# Interface mutations in a minibinder against a CMP/dCMP deaminase

The surface covered by the binder comprised two helices, a short strand and adjoining loops of a zinc-binding CMP/dCMP deaminase from Pseudomonadota. All structures and binding outcomes described here were computed, not measured.

Target sequence: MTRDRMFAHLRAANDVARDAAAHGHHPFGCVLVGPDDRILMGQGNISTVRHAETKLARRAADAYPPEFLWSCTLVSTGEPCAMCTGTLYWANIGRLVYGFEETKLLELTGDHADNPTMNLASRTVLASGQKPVEVHGPFPEMEEELLAPHIGFWQR

Starting 85-residue minibinder: GFKSLNERALYVLRRFAELMREEFPGDEQLTADLKRLLERAERYGYNVYTDETFEQEMRNMIESFLQFANYSDEDFERIWSRLRQ

Structure prediction before any mutation:
Amino acid sequence: MTRDRMFAHLRAANDVARDAAAHGHHPFGCVLVGPDDRILMGQGNISTVRHAETKLARRAADAYPPEFLWSCTLVSTGEPCAMCTGTLYWANIGRLVYGFEETKLLELTGDHADNPTMNLASRTVLASGQKPVEVHGPFPEMEEELLAPHIGFWQR
Amino acid sequence: GFKSLNERALYVLRRFAELMREEFPGDEQLTADLKRLLERAERYGYNVYTDETFEQEMRNMIESFLQFANYSDEDFERIWSRLRQ
Repeated sequence: MTRDRMFAHLRAANDVARDAAAHGHHPFGCVLVGPDDRILMGQGNISTVRHAETKLARRAADAYPPEFLWSCTLVSTGEPCAMCTGTLYWANIGRLVYGFEETKLLELTGDHADNPTMNLASRTVLASGQKPVEVHGPFPEMEEELLAPHIGFWQR
Repeated sequence: GFKSLNERALYVLRRFAELMREEFPGDEQLTADLKRLLERAERYGYNVYTDETFEQEMRNMIESFLQFANYSDEDFERIWSRLRQ
């Protein structure tokens, strides 16, 4: 997957994040991309344990065998939390692409009561595993665009 | 009969959209959400891997859609029951 294709998929994930915000959900979105560069699924954040990435990874595991998912990419607007990273690991999704890192969101939102982050990097979680999940991100050139749905959302 | 799992999935999604418009007439956000769902499914296809996983994946996707659109679990169970008839 080229950098330009990663950015195109991050923009598709961000469309999902904007839809989540429009429904009152936290503005996170992700897509599952197949080995042929097609978007297979999209998922926005729903609730506290129904994060975009976890929900997508569980749906993907129900729909596809693990050997196929190893050839797929989960593309998320933000760095997945420890729960979400563990879920994509067990689903056997072979590549992670994320836009902004979790610490950048913390800088924007502070200690918001509705988003008590664990501050545990996705790479740290995956490095503890036994599979070489490929990770791409963050992308500083995309941060302003990907954080735009978060501006004003957390100040309610 | 359906020629492919993709055609079967599209049929189920179109029926789902009809049921939702019946159950919740005048919900403009739902109407927009259903339009996006169907347009994406028609453009990219719906990728269901096997017959054995078809019902579970359709259930998961519809459940996720309804949760995302702020409908209750009771709404989901009722709509899913009607869809399977």

Each variant was built on and compared with the current lead, the best design up to that point. Mutated residues always belong to the binder.

## The loop between binder helices 2 and 3

In the starting design, Gly45 grazed target Arg38, and Tyr49 rested against target Tyr64 and Pro65. Gly45Asp/Tyr49Leu was predicted to strengthen binding greatly and became the current lead. Asp45 lay against target Arg38 and formed a backbone-to-backbone hydrogen bond with target Ile39, while Leu49 met target Ala63 and Tyr64. A better-seated loop may have outweighed repulsion between Asp45 and target Asp36, although neither mutation was tested alone.

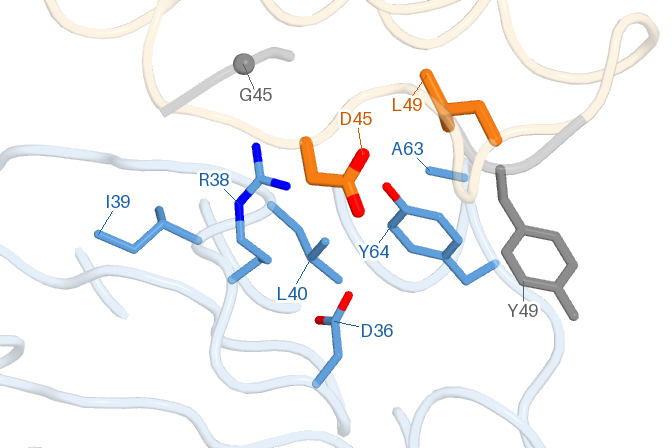
Gly45Asp/Tyr49Leu near target Arg38, Ile39, Ala63 and Tyr64, with old side chains gray, new ones orange and target residues blue. The close-ups each come from a single predicted structure, whose polar contacts are dashed; the text follows the consensus of the predictions, so the two can differ.

Val48Ala/Met61Ala shortened a valine touching target Leu40, Tyr64 and Phe68, and a methionine that scarcely reached target Arg59. Predicted binding strengthened, and both mutations were carried forward. Ala48 kept the aromatic contacts but left target Leu40, and Ala61 remained marginal. These contacts did not explain the gain.

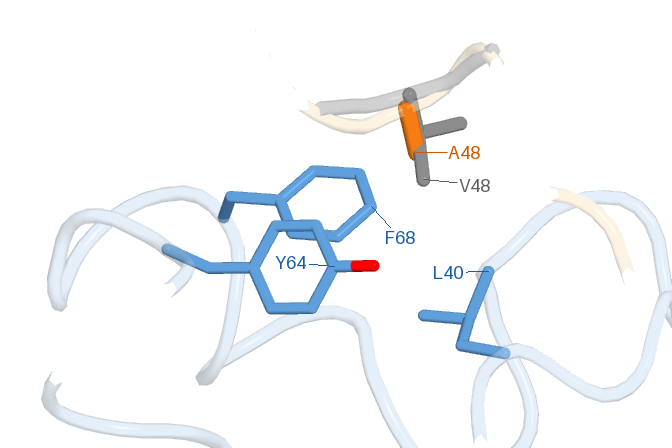
Val48Ala beside target Leu40, Tyr64 and Phe68.

## The helical face and adjoining loops

Asp33Val/Phe68Asn replaced an aspartate hydrogen-bonded to target His23 and a ring lying among target Asp19, Ala20, His23, His25, Gly44 and Ile46. It was predicted to leave binding about the same and was not retained. Val33 still touched target His23, while Asn68 kept a backbone hydrogen bond to target His25 and bonded to the backbone of target Asn45. New polar contacts may have offset the lost ring packing.

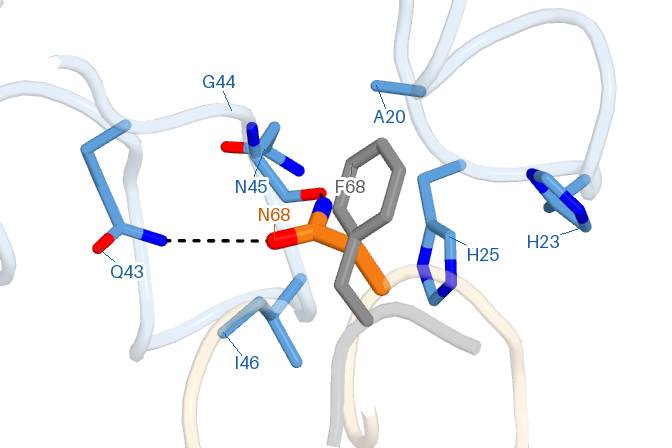
Phe68Asn near target His23, His25, Asn45 and Ile46.

Glu57Htwo helix 3 residues, Glu57 and Gln67, formed a salt bridge with target Arg59 and a hydrogen bond with target Lys55, respectively. With Glu57His/Gln67Ser, predicted binding was essentially unchanged, and the lead stood. His57 met target Met41 and Ala63, Ser67 touched target Ile46, and binder Glu63 paired with target Lys55, plausibly compensating for the lost bonds.

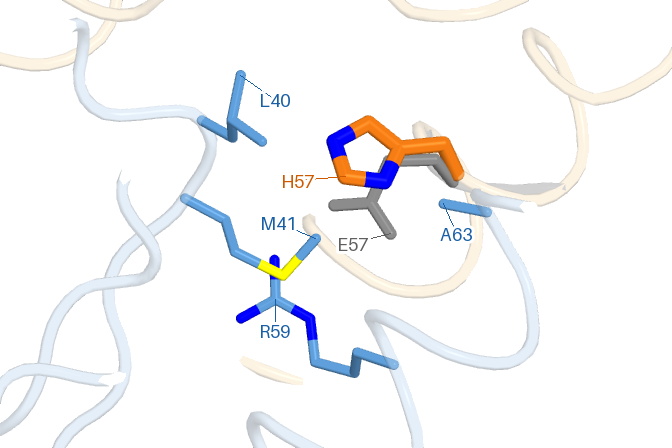
Glu57His beside target Met41, Arg59 and Ala63.

Asp33Leu/Asn70Val altered the hydrogen-bond partner of target His23 and an asparagine skimming target His23 and His25. The pair was predicted to weaken binding sharply and was discarded. Leu33 hardly reached the histidine, Val70 had no stable contact, and the binder shifted, separating its Arg36 from target Asp19. Losing both polar groups may have loosened this edge.

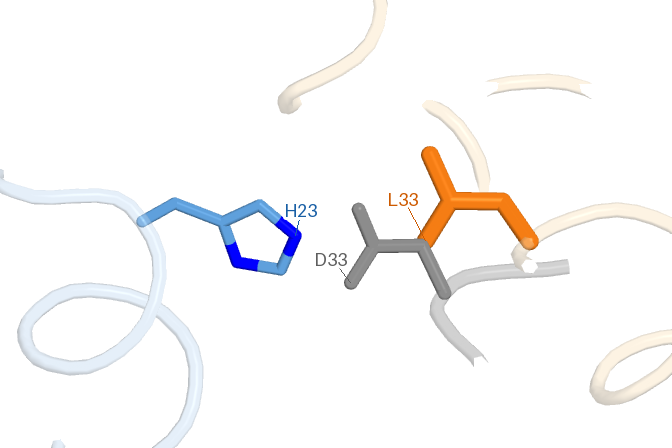
Asp33Leu next to target His23.

Tyr44Glu/Phe68Val removed two rings, one covering target Ile39, Met41 and Gly42, the other beside target His25. A large weakening of binding was predicted, and the lead was kept. In a shifted pose, Glu44 paired with target Arg38, and Val68 touched only target Asp19. The salt bridge apparently could not replace the lost packing, but this variant did not separate the two mutations.

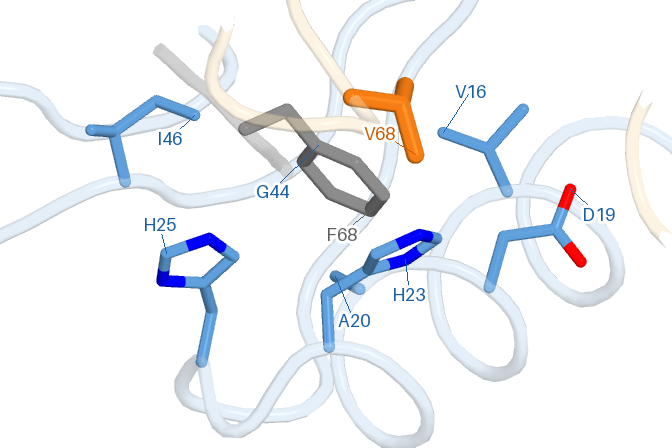
Phe68Val with target Asp19, His23, His25 and Ile46.

Binder Arg40 formed a salt bridge with target Asp19, and Ala48 sat against target Tyr64 and Phe68. Arg40Ala/Ala48Lys was predicted to weaken binding greatly and was dropped. Ala40 made no lasting contact, whereas Lys48 kept the aromatic neighbours, reached target Leu40 and paired with target Asp36. The missing arginine, the cost of confining a lysine among hydrophobic groups, or both could have been responsible.

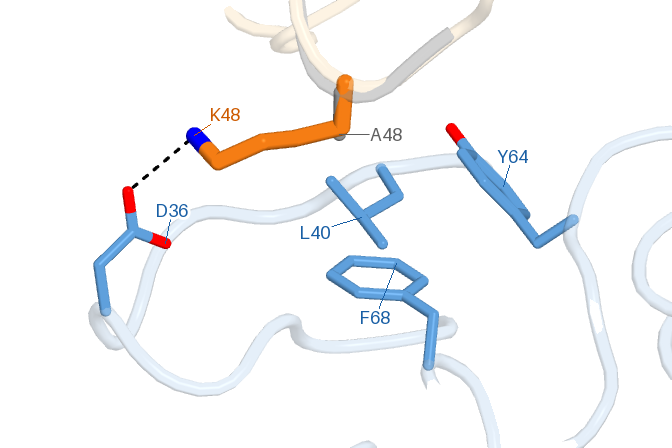
Ala48Lys among target Asp36, Leu40, Tyr64 and Phe68.

## Binder helix 3 and the target histidines

Ser64Asp/Phe68Tyr changed a serine hydrogen-bonded to target Gln43 and added a hydroxyl to the ring beside target His25. Binding was predicted to weaken, so neither mutation was kept. Asp64 preserved the hydrogen bond and paired with target Lys55, but Tyr68 lost target Ala20, Gly44 and Ile46. The hydroxyl may have fitted poorly, although a cost from the new charge could not be excluded.

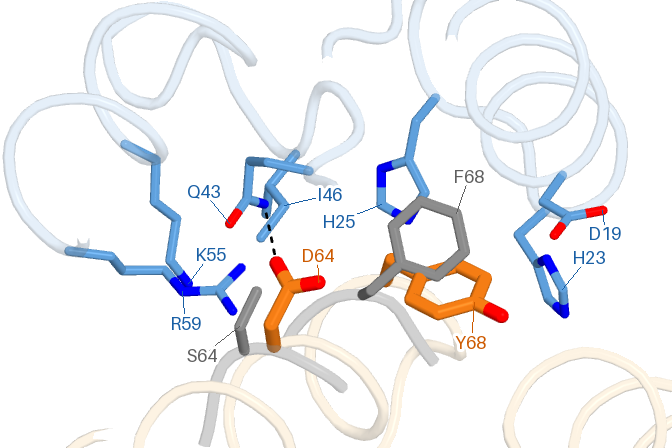
Ser64Asp/Phe68Tyr near target His23, His25, Gln43 and Lys55.

Thr53Gln/Phe68Ile replaced the same ring and a threonine bonded to the backbone of target Ala63. Predicted binding held level, leaving the lead in place. Gln53 touched that alanine without the hydrogen bond. Ile68 retained target Ala20, His25, Gly44 and Ile46, suggesting that an aliphatic side chain could serve here.

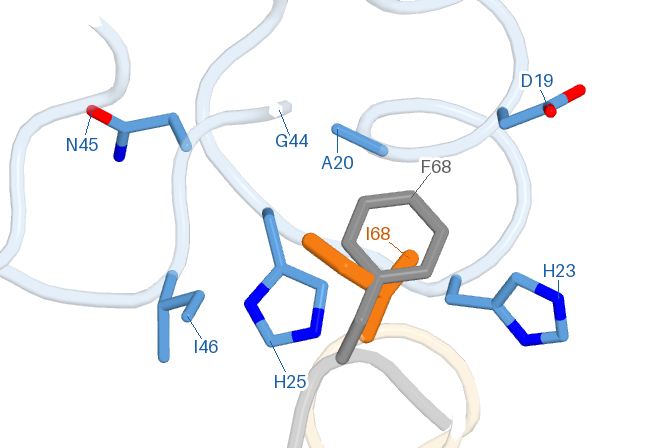
Phe68Ile among target Ala20, His25, Gly44 and Ile46.

## Binder helix 1 and the rim near target His23

Asn6Glu/Ala69Val involved residues that only brushed target Arg38 and His23, respectively. It was predicted to weaken binding severely and was set aside. Neither new residue held a contact, and the pose moved, drawing binder Tyr44 off target Ile39 and Met41. Such faint original contacts offered no clear explanation.

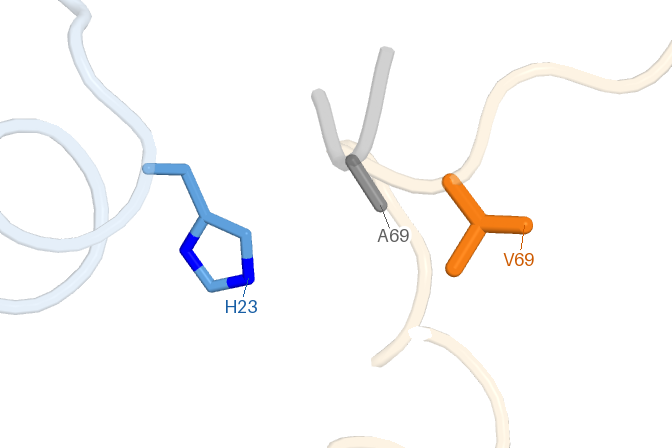
Ala69Val near target His23.

Binder Leu5 had no persistent target contact, and Gln29 lay just within reach of target His23. Leu5Tyr/Gln29Arg made no appreciable difference to predicted binding and was not adopted. Tyr5 stayed out of contact and Arg29 only grazed target Ala22 and His23, so both were probably too peripheral to matter.

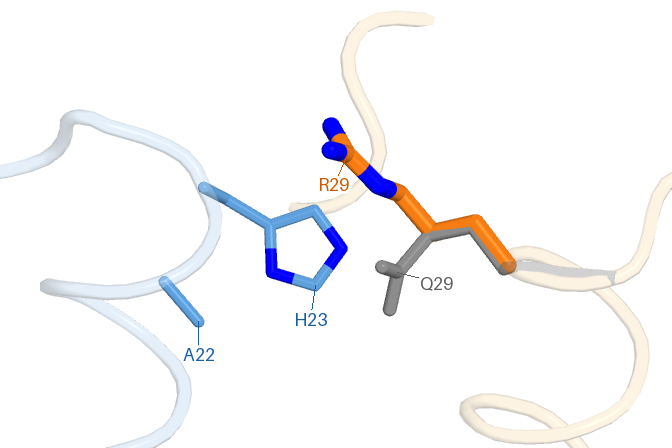
Gln29Arg beside target Ala22 and His23.

## Contacts along the target strand and histidine patch

Phe68Val/Ala69Pro changed the ring between target His25 and Ile46 and the alanine skimming target His23. The prediction showed similar binding, and the lead remained. Val68 touched target His23 and Ile46 and kept the backbone bond to target His25, while Pro69 leaned on target His23. A smaller residue thus seemed tolerable, at least beside proline.

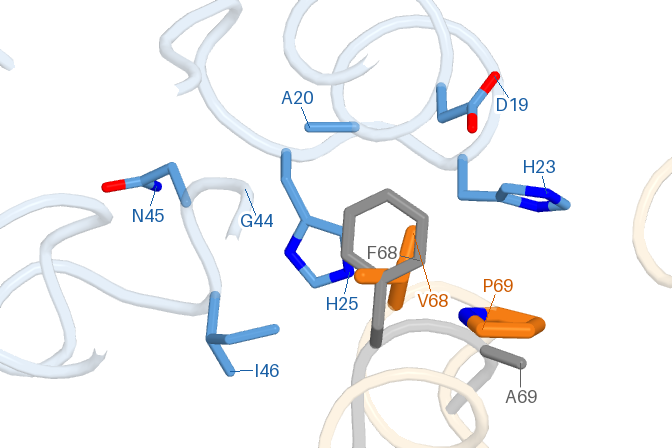
Phe68Val/Ala69Pro near target His23, His25 and Ile46.

Tyr44Asp/Phe68Val combined that valine substitution with removal of the tyrosine over target Ile39, Met41 and Gly42. Predicted binding weakened drastically, and the variant was discarded. The binder could not be placed reliably, so no contacts could be assigned. Since valine had been tolerated alongside Pro69, exchanging Tyr44 for an acid was the likelier cause in both variants that did so.

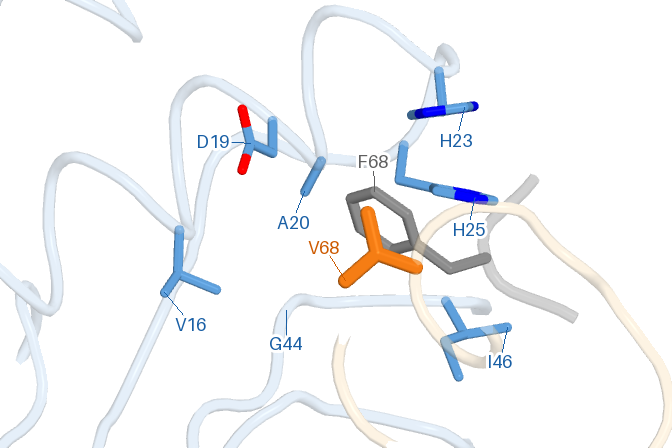
Phe68Val with target Ala20, His23, His25 and Ile46.

Ala48Asn/Ser64His enlarged the alanine against target Tyr64 and Phe68 and the serine bonded to target Gln43. This combination was predicted to weaken binding and was not kept. Both positions retained their partners and His64 also reached target Ile46, but binder Asn60 lost its hydrogen bond to target Asp62. Neutral variants had also lost that bond, so crowding or partial burial of a polar group seemed more plausible.

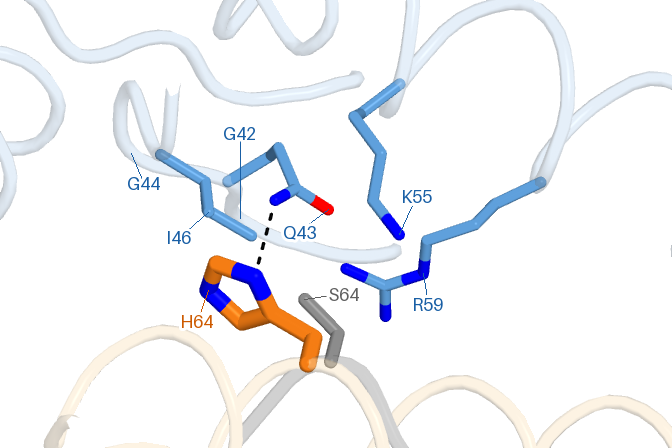
Ser64His beside target Gln43 and Ile46.

Gln56Ile/Phe68Ile replaced a glutamine at the fringe of target Asp62 and, again, the ring beside target His25. It was predicted to strengthen binding and became the current lead. Ile56 stayed marginal, Ile68 nestled among target Ala20, His25, Gly44 and Ile46, binder Asn60 met target Arg59, and binder Asn70 bonded to target His25. Because Ile68 had been neutral with Thr53Gln, the gain could have reflected Ile56, the retained Thr53 hydrogen bond allowing Ile68 to help, or both.

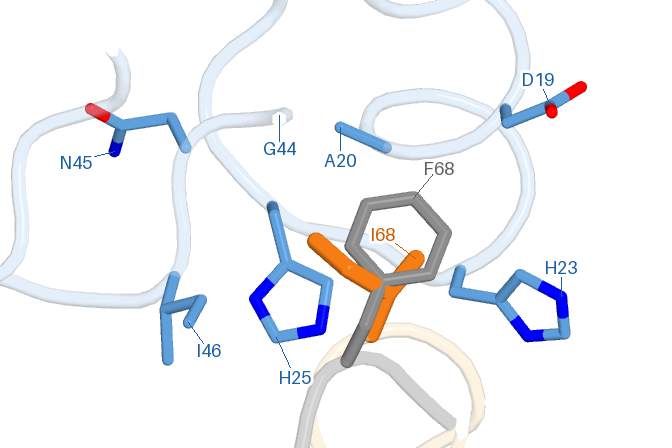
Phe68Ile with target Ala20, His25, Gly44 and Ile46.

Asp33Leu/Ile68Met exchanged that newly seated isoleucine and the aspartate bonded to target His23. Binding was predicted to stay about the same, and the lead was unchanged. Leu33 contacted target Asp19 and His23, and Met68 touched both, along with target Ala20 and Ile46. Packing may have replaced the hydrogen bond, suggesting that the earlier Asp33Leu/Asn70Val loss depended on Asn70Val or on context.

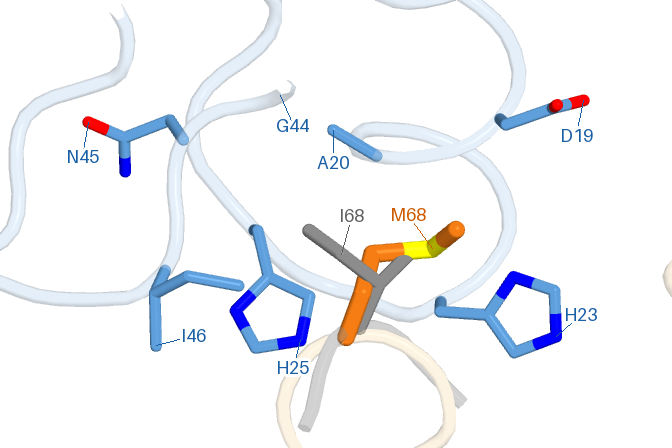
Ile68Met among target Asp19, Ala20, His23 and Ile46.

## The whole interface

The best design carried Gly45Asp/Val48Ala/Tyr49Leu/Gln56Ile/Met61Ala/Phe68Ile. Its interface was modelled with confidence, and it was predicted to bind far more strongly than the starting design.

Final sequence: GFKSLNERALYVLRRFAELMREEFPGDEQLTADLKRLLERAERYDYNALTDETFEIEMRNAIESFLQIANYSDEDFERIWSRLRQ

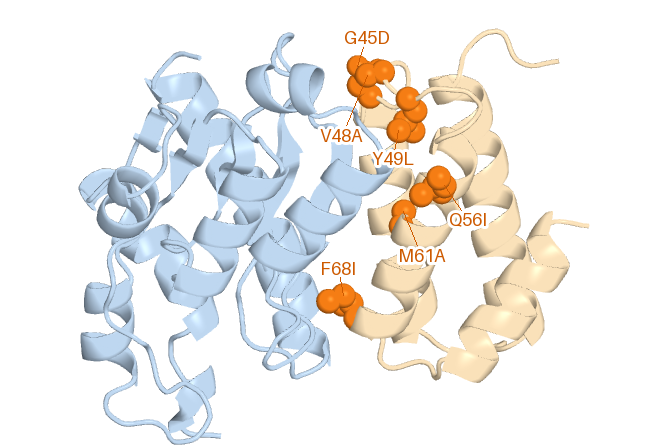
The final complex, with the target pale blue, the binder pale orange and side chains differing from the start as orange spheres.

The predictions favored a binder loop fitted closely to the target: aromatic Tyr44 over target Ile39, Met41 and Gly42, a backbone hydrogen bond from position 45, and nonpolar Ala48 and Leu49 against target Tyr64. The favored design also paired binder Arg36 and Arg40 with target Asp19, and placed binder glutamates opposite target Lys55 and Arg59, although Glu57 appeared replaceable. Binder position 68 accepted several side chains while keeping its backbone bond to target His25. The best-ranked combination had isoleucine there, with small Ser64 and polar Asn70 nearby.

The predictions argued most clearly against an acid at binder position 44. They also disfavored losing Arg40 while placing lysine at 48, making both 33 and 70 hydrophobic, enlarging Ser64 alongside Tyr68 or Asn48, and combining Glu6 with Val69. Each of these cautions came from paired mutations.